The target is RecQ-mediated genome instability protein 2 from Prunus, or possibly one domain of it: MDYNLAALKLLCVQLKDAQETSSENAMELHNIIFQRAWLQGILVHVSADGECLYLDDGTGVIELSLRPEFRGRPWNIGMYVMVVGRYMVRTDEPPMIQVHKMVDLSASPDREAMWYLEVLEAYKIFYRPLMEGPV

The starting design is a 69-residue minibinder: QFYFLDFFTVEDLEEPKPYAPPEVGPLLQEMIELKRAYDRGEDGEDVEENDDRFVELFAAYARGKARLQ

Predicted starting complex, target first:
């Protein structure tokens, strides 16, 4: 699947409002169409088989689904990570991210606060004007 | 019209932040007050200004956390 839209830098609290569009490849967040979310946060759960992780960014928690190629290295509770992946809304389960890219950023001591500022910058410059619409 | 305030609930803002520096406490309290006023419809014509203030408070909160880490 080829993705034509840049991933949105978002917090978990923002993603709660995302809804499926008529196209299964795209989601809508208040007039913004996107396919992938870009998140950062701390791992707070790792399943026994390594397929399911939970990321907590201080505003919410989201499930991450890891394909086998990402399970070739250990992911542990307490790591600070960056993820990019497809946001999936599920009818009888919490939403989740199908991970496409995942990076260990644990060596960056100010990471959470800097991420909040990056997300605010993206919101102010790119998302807010689109959410207000052309009207 | 969608506002940054719409992303949060009062509960989201009231969630304990045990490792946040004490100087960000007043920022969080003001954010809670803005969200409560917004939820009660008390902003009237000031809603856009109050949302801009909320965004500025969130930025200040993030900067306050970075200075102590």
């Amino acid at each position: 699947m080829d993705y034509n839209l840049a991933a949105l830098k978002l917090l978990c609290v923002q993603l709660k409002d995302a809804q499926e569009t008529s196209s299964e490849n795209a989601m809508e967040l208040h007039n913004i169409i996107f396919q992938r979310a870009w998140l950062q946060g701390i791992l707070v759960h790792v399943s026994a088989d390594g397929e399911c992780l939970y990321l907590d960014d201080g505003t919410g928690v989201i499930e991450l689904s890891l394909r086998p190629e990402f399970r070739g290295r250990p992911w542990n509770i307490g790591m600070y990570v960056m993820v990019v992946g497809r946001y999936m809304v599920r009818t009888d389960e919490p939403p989740m991210i199908q991970v496409h890219k995942m990076v260990d950023l644990s060596a960056s001591p100010d990471r959470e606060a800097m991420w909040y500022l990056e997300v605010l910058e993206a919101y102010k410059i790119f998302y807010r004007p689109l959410m207000e619409g052309p009207v | 019209q969608f506002y940054f305030l719409d992303f949060f609930t009062v509960e989201d803002l009231e969630e304990p932040k045990p490792y946040a520096p004490p100087e960000v406490g007043p920022l969080l309290q003001e954010m809670i007050e803005l969200k409560r006023a917004y939820d009660r419809g008390e902003d009237g014509e000031d809603v856009e200004e109050n949302d801009d203030r909320f965004v500025e408070l969130f930025a200040a909160y993030a900067r306050g956390k970075a200075r102590l880490q």

Much of the site is helical, with target L11, V13, Y116, L117, L120, Y123 and M131 offering hydrophobic surface, flanked by charged residues such as K16 and E112. Beside it, the target stretch from D56 to T59 leads from a strand into a loop. The starting binder meets the site mainly through its N-terminal loop and third helix.

All structures and binding effects here are computed, and none has been measured in a laboratory. Substitutions are always in the binder, and each variant is compared with its parent sequence, the best design so far.

## Variant 1: F2S, R63A, K65E

Binder F2, in the N-terminal loop, rests against target H30 and M131. On helix 3, R63 touches target L117 and K65 forms a salt bridge with target E112. Together, F2S, R63A and K65E produce looser predicted binding. The variant cannot be placed reliably, perhaps because it sheds nonpolar surface and brings a negative charge toward target E112.

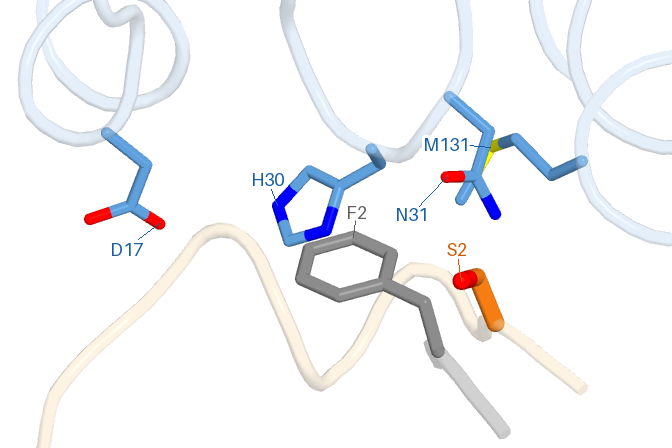
F2S beside target D17, H30, N31 and M131, with the old side chain gray, the new one orange and target residues blue. Dashes in these pictures mark polar contacts in a single prediction; the text counts only contacts that most of the models share.

## Variant 2: D12E, F58I

D12, on helix 1, pairs with target K16, while F58, on helix 3, sits against target L11, Y116 and L120. D12E and F58I yield a binder predicted to grip less firmly. Its position is uncertain, but isoleucine may cover that hydrophobic patch less well than a ring.

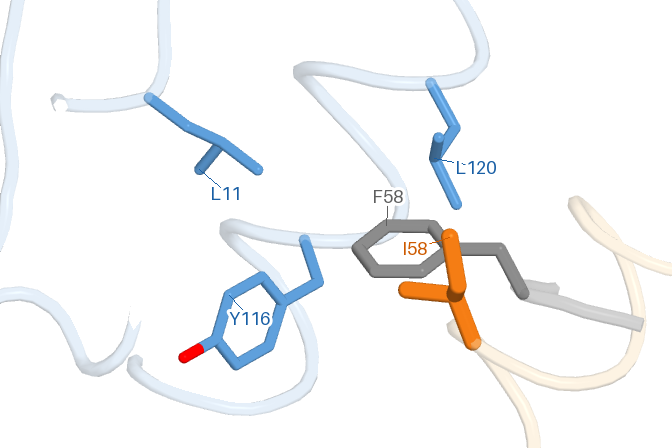
F58I with target L11, Y116 and L120.

## Variant 3: F2I, A59L, K65L

F2 meets target H30 and M131, A59 on helix 3 only grazes target L117 and L120, and K65 pairs with target E112. F2I, A59L and K65L are expected to strengthen the complex greatly, and this becomes the parent sequence.

I2 keeps the same partners, L59 lies against target Y116, L117 and L120, and L65 gives up the salt bridge. The binder also shifts, so that its Y19 hydrogen bonds to target D56 and its D52 parts from target R128. Leucine plausibly fills space that alanine left empty, though its share of the gain is not isolated.

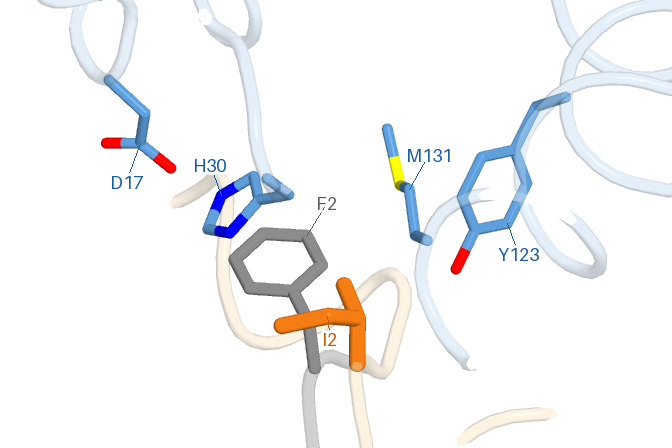
F2I with target D17, H30, Y123 and M131.

## Variant 4: I2K, F7P

I2 touches target H30 and M131, as does nearby F7, which also reaches target Q14 and Y123. With I2K and F7P, the modelled complex seems far more loosely bound. No dependable arrangement emerges. Lysine adds charge at a largely nonpolar contact, while proline removes an aromatic ring and may distort the loop.

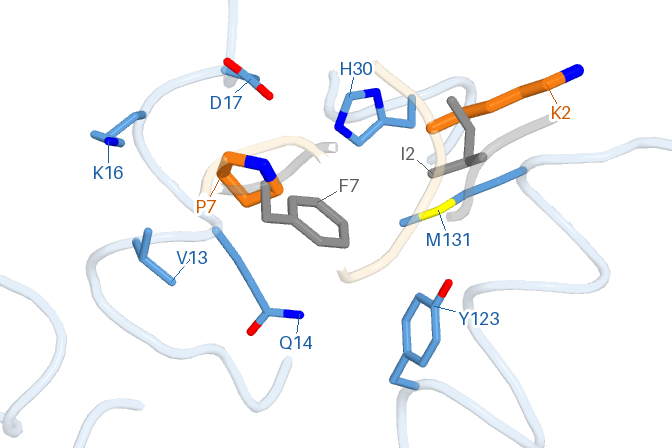
F7P and I2K with target Q14, H30, Y123 and M131.

## Variant 5: I2W, K17T

I2 lies against target H30 and M131, and the binder's loop residue K17 brushes target G58. With I2W and K17T, the predicted association seems to deteriorate sharply. The new contacts are unresolved, though tryptophan may be too bulky for the spot isoleucine occupies.

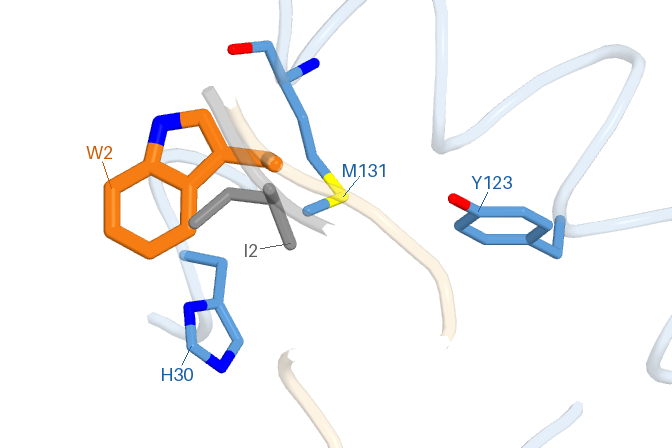
I2W with target H30, Y123 and M131.

## Variant 6: F7H, F8V, R67S

F7 contacts target Q14, H30, Y123 and M131, and F8 covers target V13. R67, on helix 3, touches target I42 and forms salt bridges with target D56 and E112. F7H, F8V and R67S produce much looser computed binding. The binder has no clear placement, plausibly because hydrophobic contact and charge pairing suffer at once.

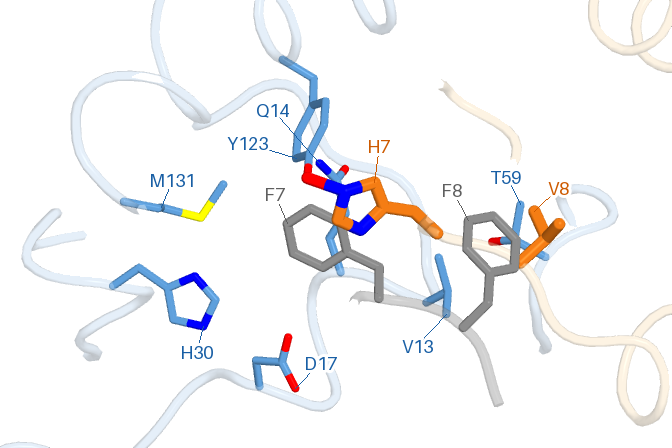
F7H and F8V with target V13, Q14, H30, Y123 and M131.

## Variant 7: Q1P, A62Y

The binder's terminal Q1 skims target E132, and A62, on helix 3, touches target Y116. Q1P and A62Y yield a binder predicted to grip more firmly, and both carry forward.

P1 makes no lasting contact, but Y62 spans target G58, T59 and Y116. Binder K17 gains a hydrogen bond to the backbone of target G58, and binder R63 settles against target A113 and Y116. This broader coverage may explain the gain.

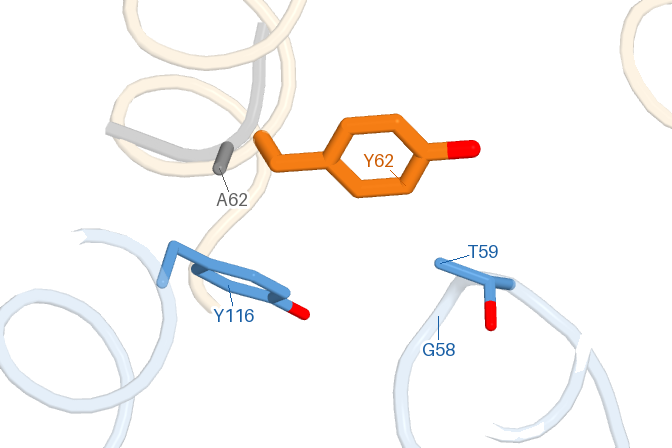
A62Y with target G58, T59 and Y116.

## Variant 8: F58H, R63A

F58 sits on target L11, Y116 and L120. R63 lies along target A113, Y116 and L117, hydrogen bonding to the A113 backbone. F58H and R63A are expected to weaken the complex greatly. The geometry is uncertain, but polar histidine probably suits the leucine patch poorly, and alanine cannot match arginine's reach.

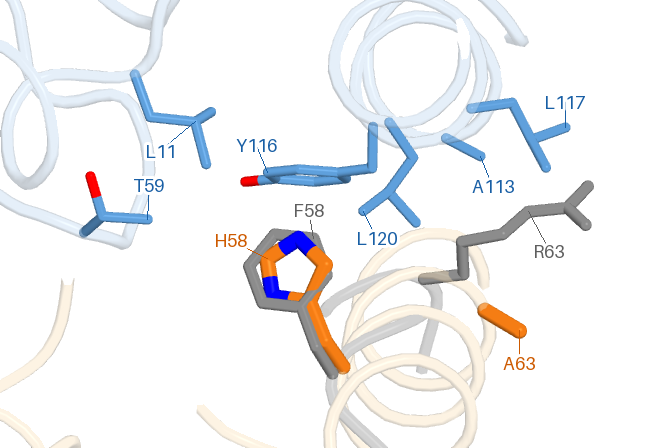
F58H and R63A overlaid on the parent's pose, with target L11, A113, Y116, L117 and L120.

## Variant 9: F4M, R67V

F4, in the N-terminal loop, contacts target L120 and Y123, while R67 pairs with target D56 and E112. With F4M and R67V, the modelled complex seems much more loosely bound. M4 keeps its contact and backbone hydrogen bond with target Y123 but loses L120. V67 still touches target I42 but cannot form salt bridges. Either loss could matter.

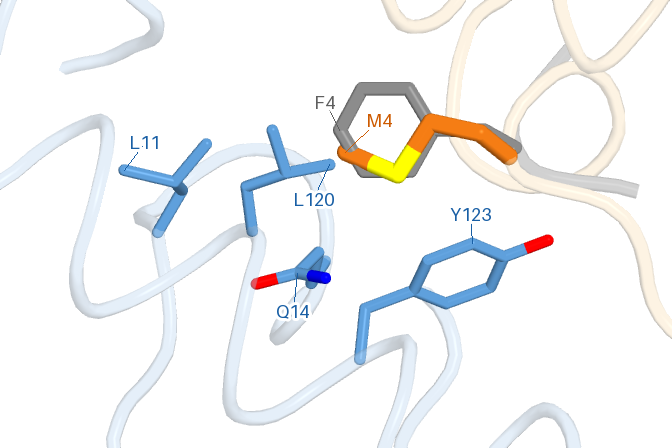
F4M with target L11, Q14, L120 and Y123.

## Variant 10: I2R, Y3L

I2 now touches target M131 and makes a backbone hydrogen bond to target Y123, which binder Y3 only grazes. With I2R and Y3L, the predicted association seems to deteriorate. L3 stays peripheral, and R2 keeps the hydrogen bond but loses target M131. That nonpolar contact may be worth more than those gained near the binder's ends.

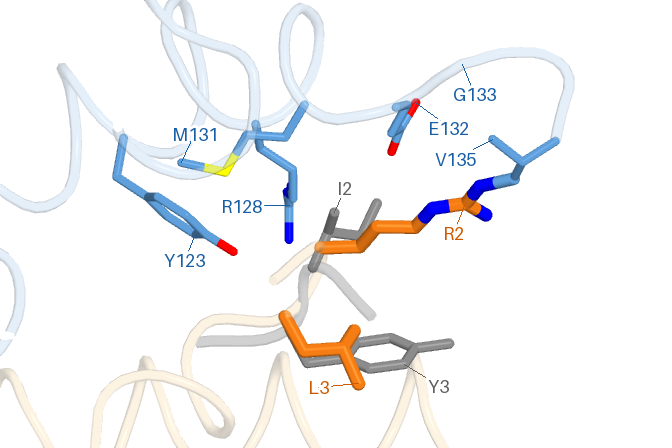
I2R and Y3L with target Y123, R128, M131 and E132.

## Variant 11: Y62W, R67V

Y62 covers target G58, T59 and Y116, and R67 bridges target D56 and E112. Y62W and R67V yield a binder predicted to grip far less firmly. W62 keeps tyrosine's partners, whereas V67 has no stable contact and binder R63 loses its packing too. The missing salt bridges are a likely cause, although tryptophan's bulk could contribute.

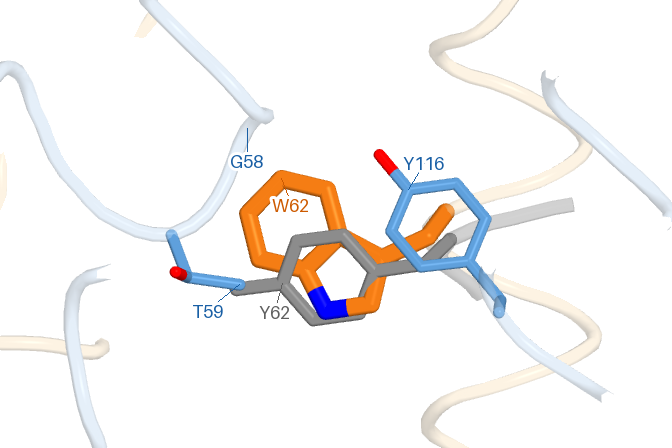
Y62W with target G58, T59 and Y116.

## Variant 12: I2F, D46N, Y62A

I2 meets target Y123 and M131, D46 on helix 3 has no regular partner, and Y62 spans target G58, T59 and Y116. I2F, D46N and Y62A are expected to weaken the complex. F2 touches target H30 and M131, N46 stays unengaged, and A62 retains only target Y116. Indirect losses may contribute, as binder F7 leaves target H30 and binder K17 loses its hydrogen bond.

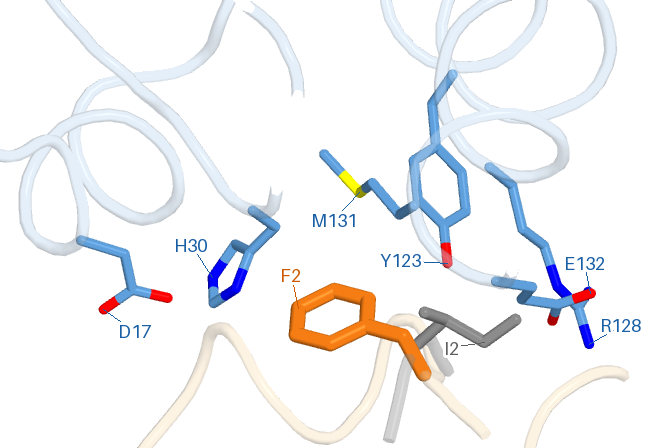
I2F with target H30, Y123 and M131.

## Variant 13: Y3M, R63L

Y3 brushes target Y123, while R63 runs along target A113, Y116 and L117. With Y3M and R63L, the computed complex seems more loosely bound. M3 remains marginal, and L63 reaches only target A113. Leucine is shorter and cannot supply arginine's hydrogen bond to the target backbone, which may account for the decline.

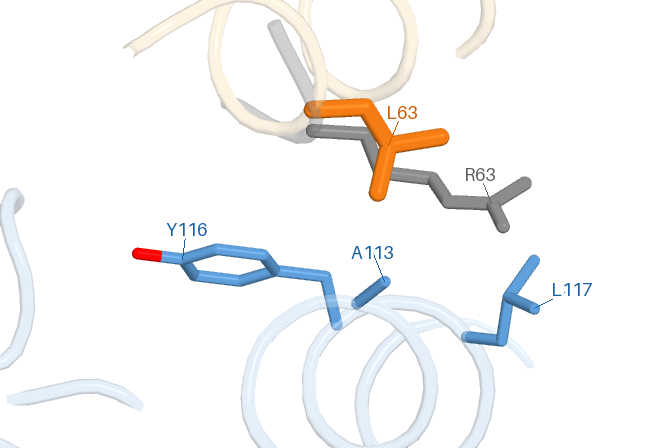
R63L with target A113, Y116 and L117.

## Variant 14: F7W, R67I

F7 nestles among target Q14, H30, Y123 and M131, and R67 pairs with target D56 and E112. With F7W and R67I, the modelled association seems to deteriorate. W7 adds target D17 and L29 to its contacts, but I67 makes only glancing ones. The larger ring apparently does not make up for the lost charge pairing, and may itself nudge binder I2 off target M131.

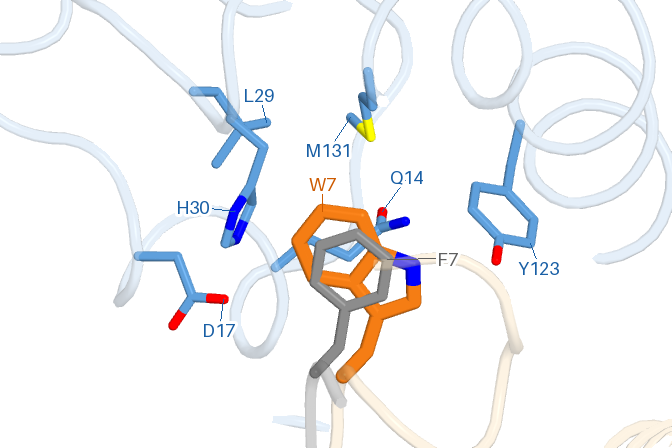
F7W with target Q14, D17, L29, H30, Y123 and M131.

## Variant 15: E49R, Y62G

E49, on helix 3, has no consistent contact, while Y62 lies across target G58, T59 and Y116. E49R and Y62G produce tighter predicted binding, giving a new parent sequence.

R49 is also unengaged and G62 hardly meets the target, so their own contacts do not explain the result. Elsewhere, binder F4 gains target L11, and binder F8 and F58 gain target T59, while binder K17 and R63 lose contacts. Removing the ring may let the binder seat differently, or the charge reversal may help from a distance.

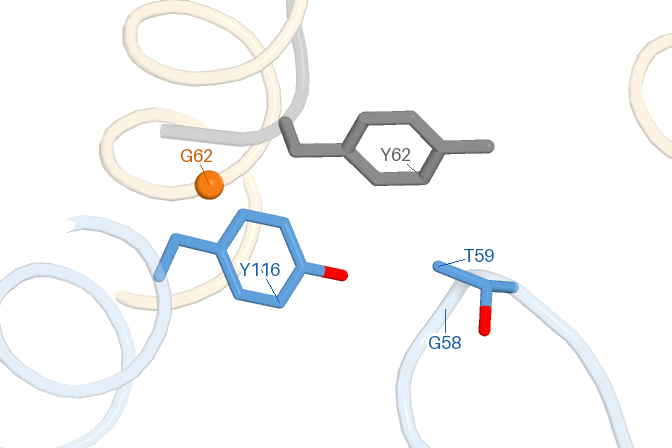
Y62G with target G58, T59 and Y116.

## Variant 16: F4P, F8L

F4 now rests on target L11, L120 and Y123, and F8 on target V13 and T59. F4P and F8L yield a binder expected to grip much less firmly. No trustworthy placement results. Both aromatic rings are gone, and proline may also bend the loop away from the site.

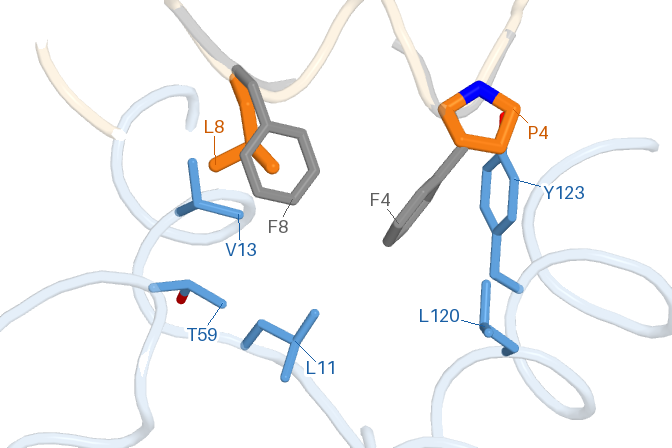
F4P and F8L overlaid on the parent's pose, with target L11, V13, T59, L120 and Y123.

## Variant 17: I2W, K17E, A66E

I2 makes a backbone hydrogen bond to target Y123, K17 skims target G58, and A66, on helix 3, tucks against target E112 and A113. I2W, K17E and A66E are expected to weaken the complex severely. The new contacts cannot be assigned, but the glutamates may be repelled by target D56 and E112, and tryptophan may again crowd position 2.

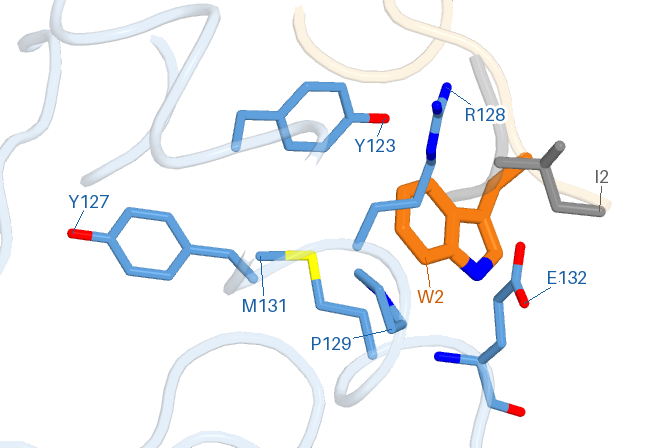
I2W overlaid on the parent's pose, with target Y123, Y127, R128 and M131.

## Variant 18: P18A, Y61R

The binder's loop residue P18 has no steady partner. Y61, on helix 3, lies against target G58 and Y116 and hydrogen bonds to the G58 backbone. With P18A and Y61R, the predicted complex seems far more loosely bound. Its structure is uncertain. Arginine may be a poor stand-in for the tyrosine ring, or losing proline may slacken the loop.

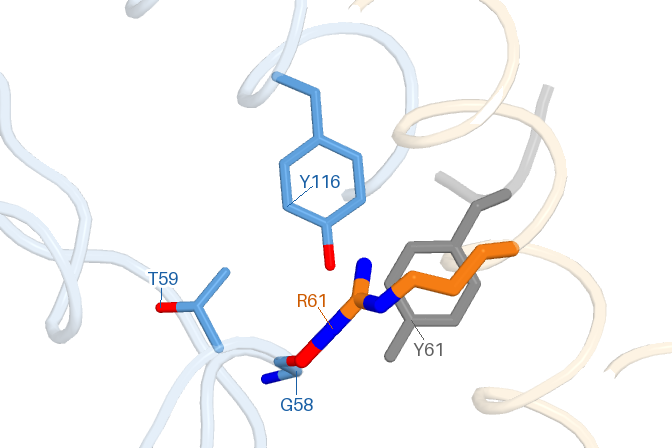
Y61R with target G58, T59 and Y116.

## Variant 19: K17R, V55I

K17 only brushes target G58, and V55, on helix 3, touches target L120. With K17R and V55I, the modelled association seems to improve, and both are kept.

R17 forms a salt bridge with target D56 and hydrogen bonds to the backbone of target G58 and T59. I55 stays on target L120, while binder Y19 gains contact with target I42 and a hydrogen bond to target G58. Arginine's broad guanidinium group can engage a carboxylate and backbone carbonyls together, a likely benefit, though the larger isoleucine may also help.

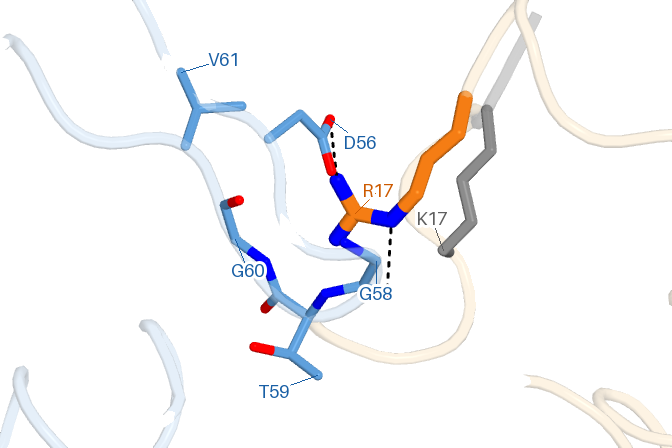
K17R with target D56, G58 and T59.

## What this target wants

Variant 19 is the best design overall, predicted to bind far better than the start: PIYFLDFFTVEDLEEPRPYAPPEVGPLLQEMIELKRAYDRGEDGEDVERNDDRFIELFLAYGRGLARLQ

It carries Q1P, F2I, K17R, E49R, V55I, A59L, A62G and K65L, and its interface is modelled with confidence.

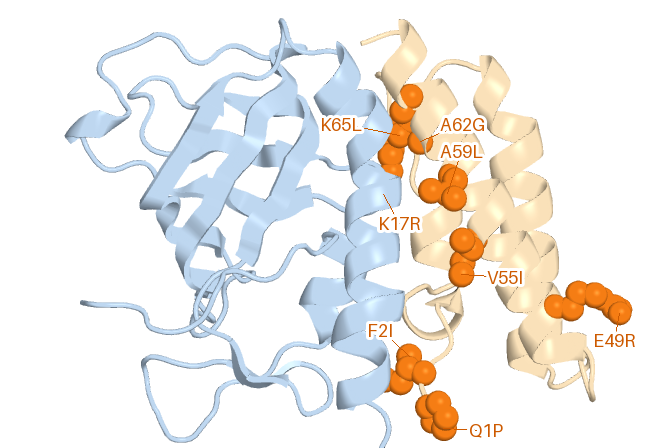
The final complex, with the target pale blue, the binder pale orange and side chains that differ from the start as orange spheres.

Because substitutions always came in groups, preferences at single positions are inferences. In the binder's N-terminal loop, the predictions favor isoleucine at position 2 and phenylalanines at 4, 7 and 8, covering target L11, V13, H30, Y123 and M131. On helix 3, they favor hydrophobic I55, F58 and L59 against the patch around target Y116, L117 and L120, with a small residue at 66. Binder position 62 follows no simple size rule, since tyrosine and glycine each appear in an improved variant.

Around target D56 and the backbone of G58 and T59, the predictions favor hydrogen bond donors, supplied by binder R17, Y19 and Y61. Acidic binder D12 complements target K16. Binder R63 and R67 also look worth keeping: neither is among the final design's main contacts, but every variant that replaces either fares worse.

The predictions argue against polar, charged or very bulky side chains at binder position 2, proline in place of the loop phenylalanines, loss of the aromatic residues F58 and Y61, and negative charge facing target D56 or E112.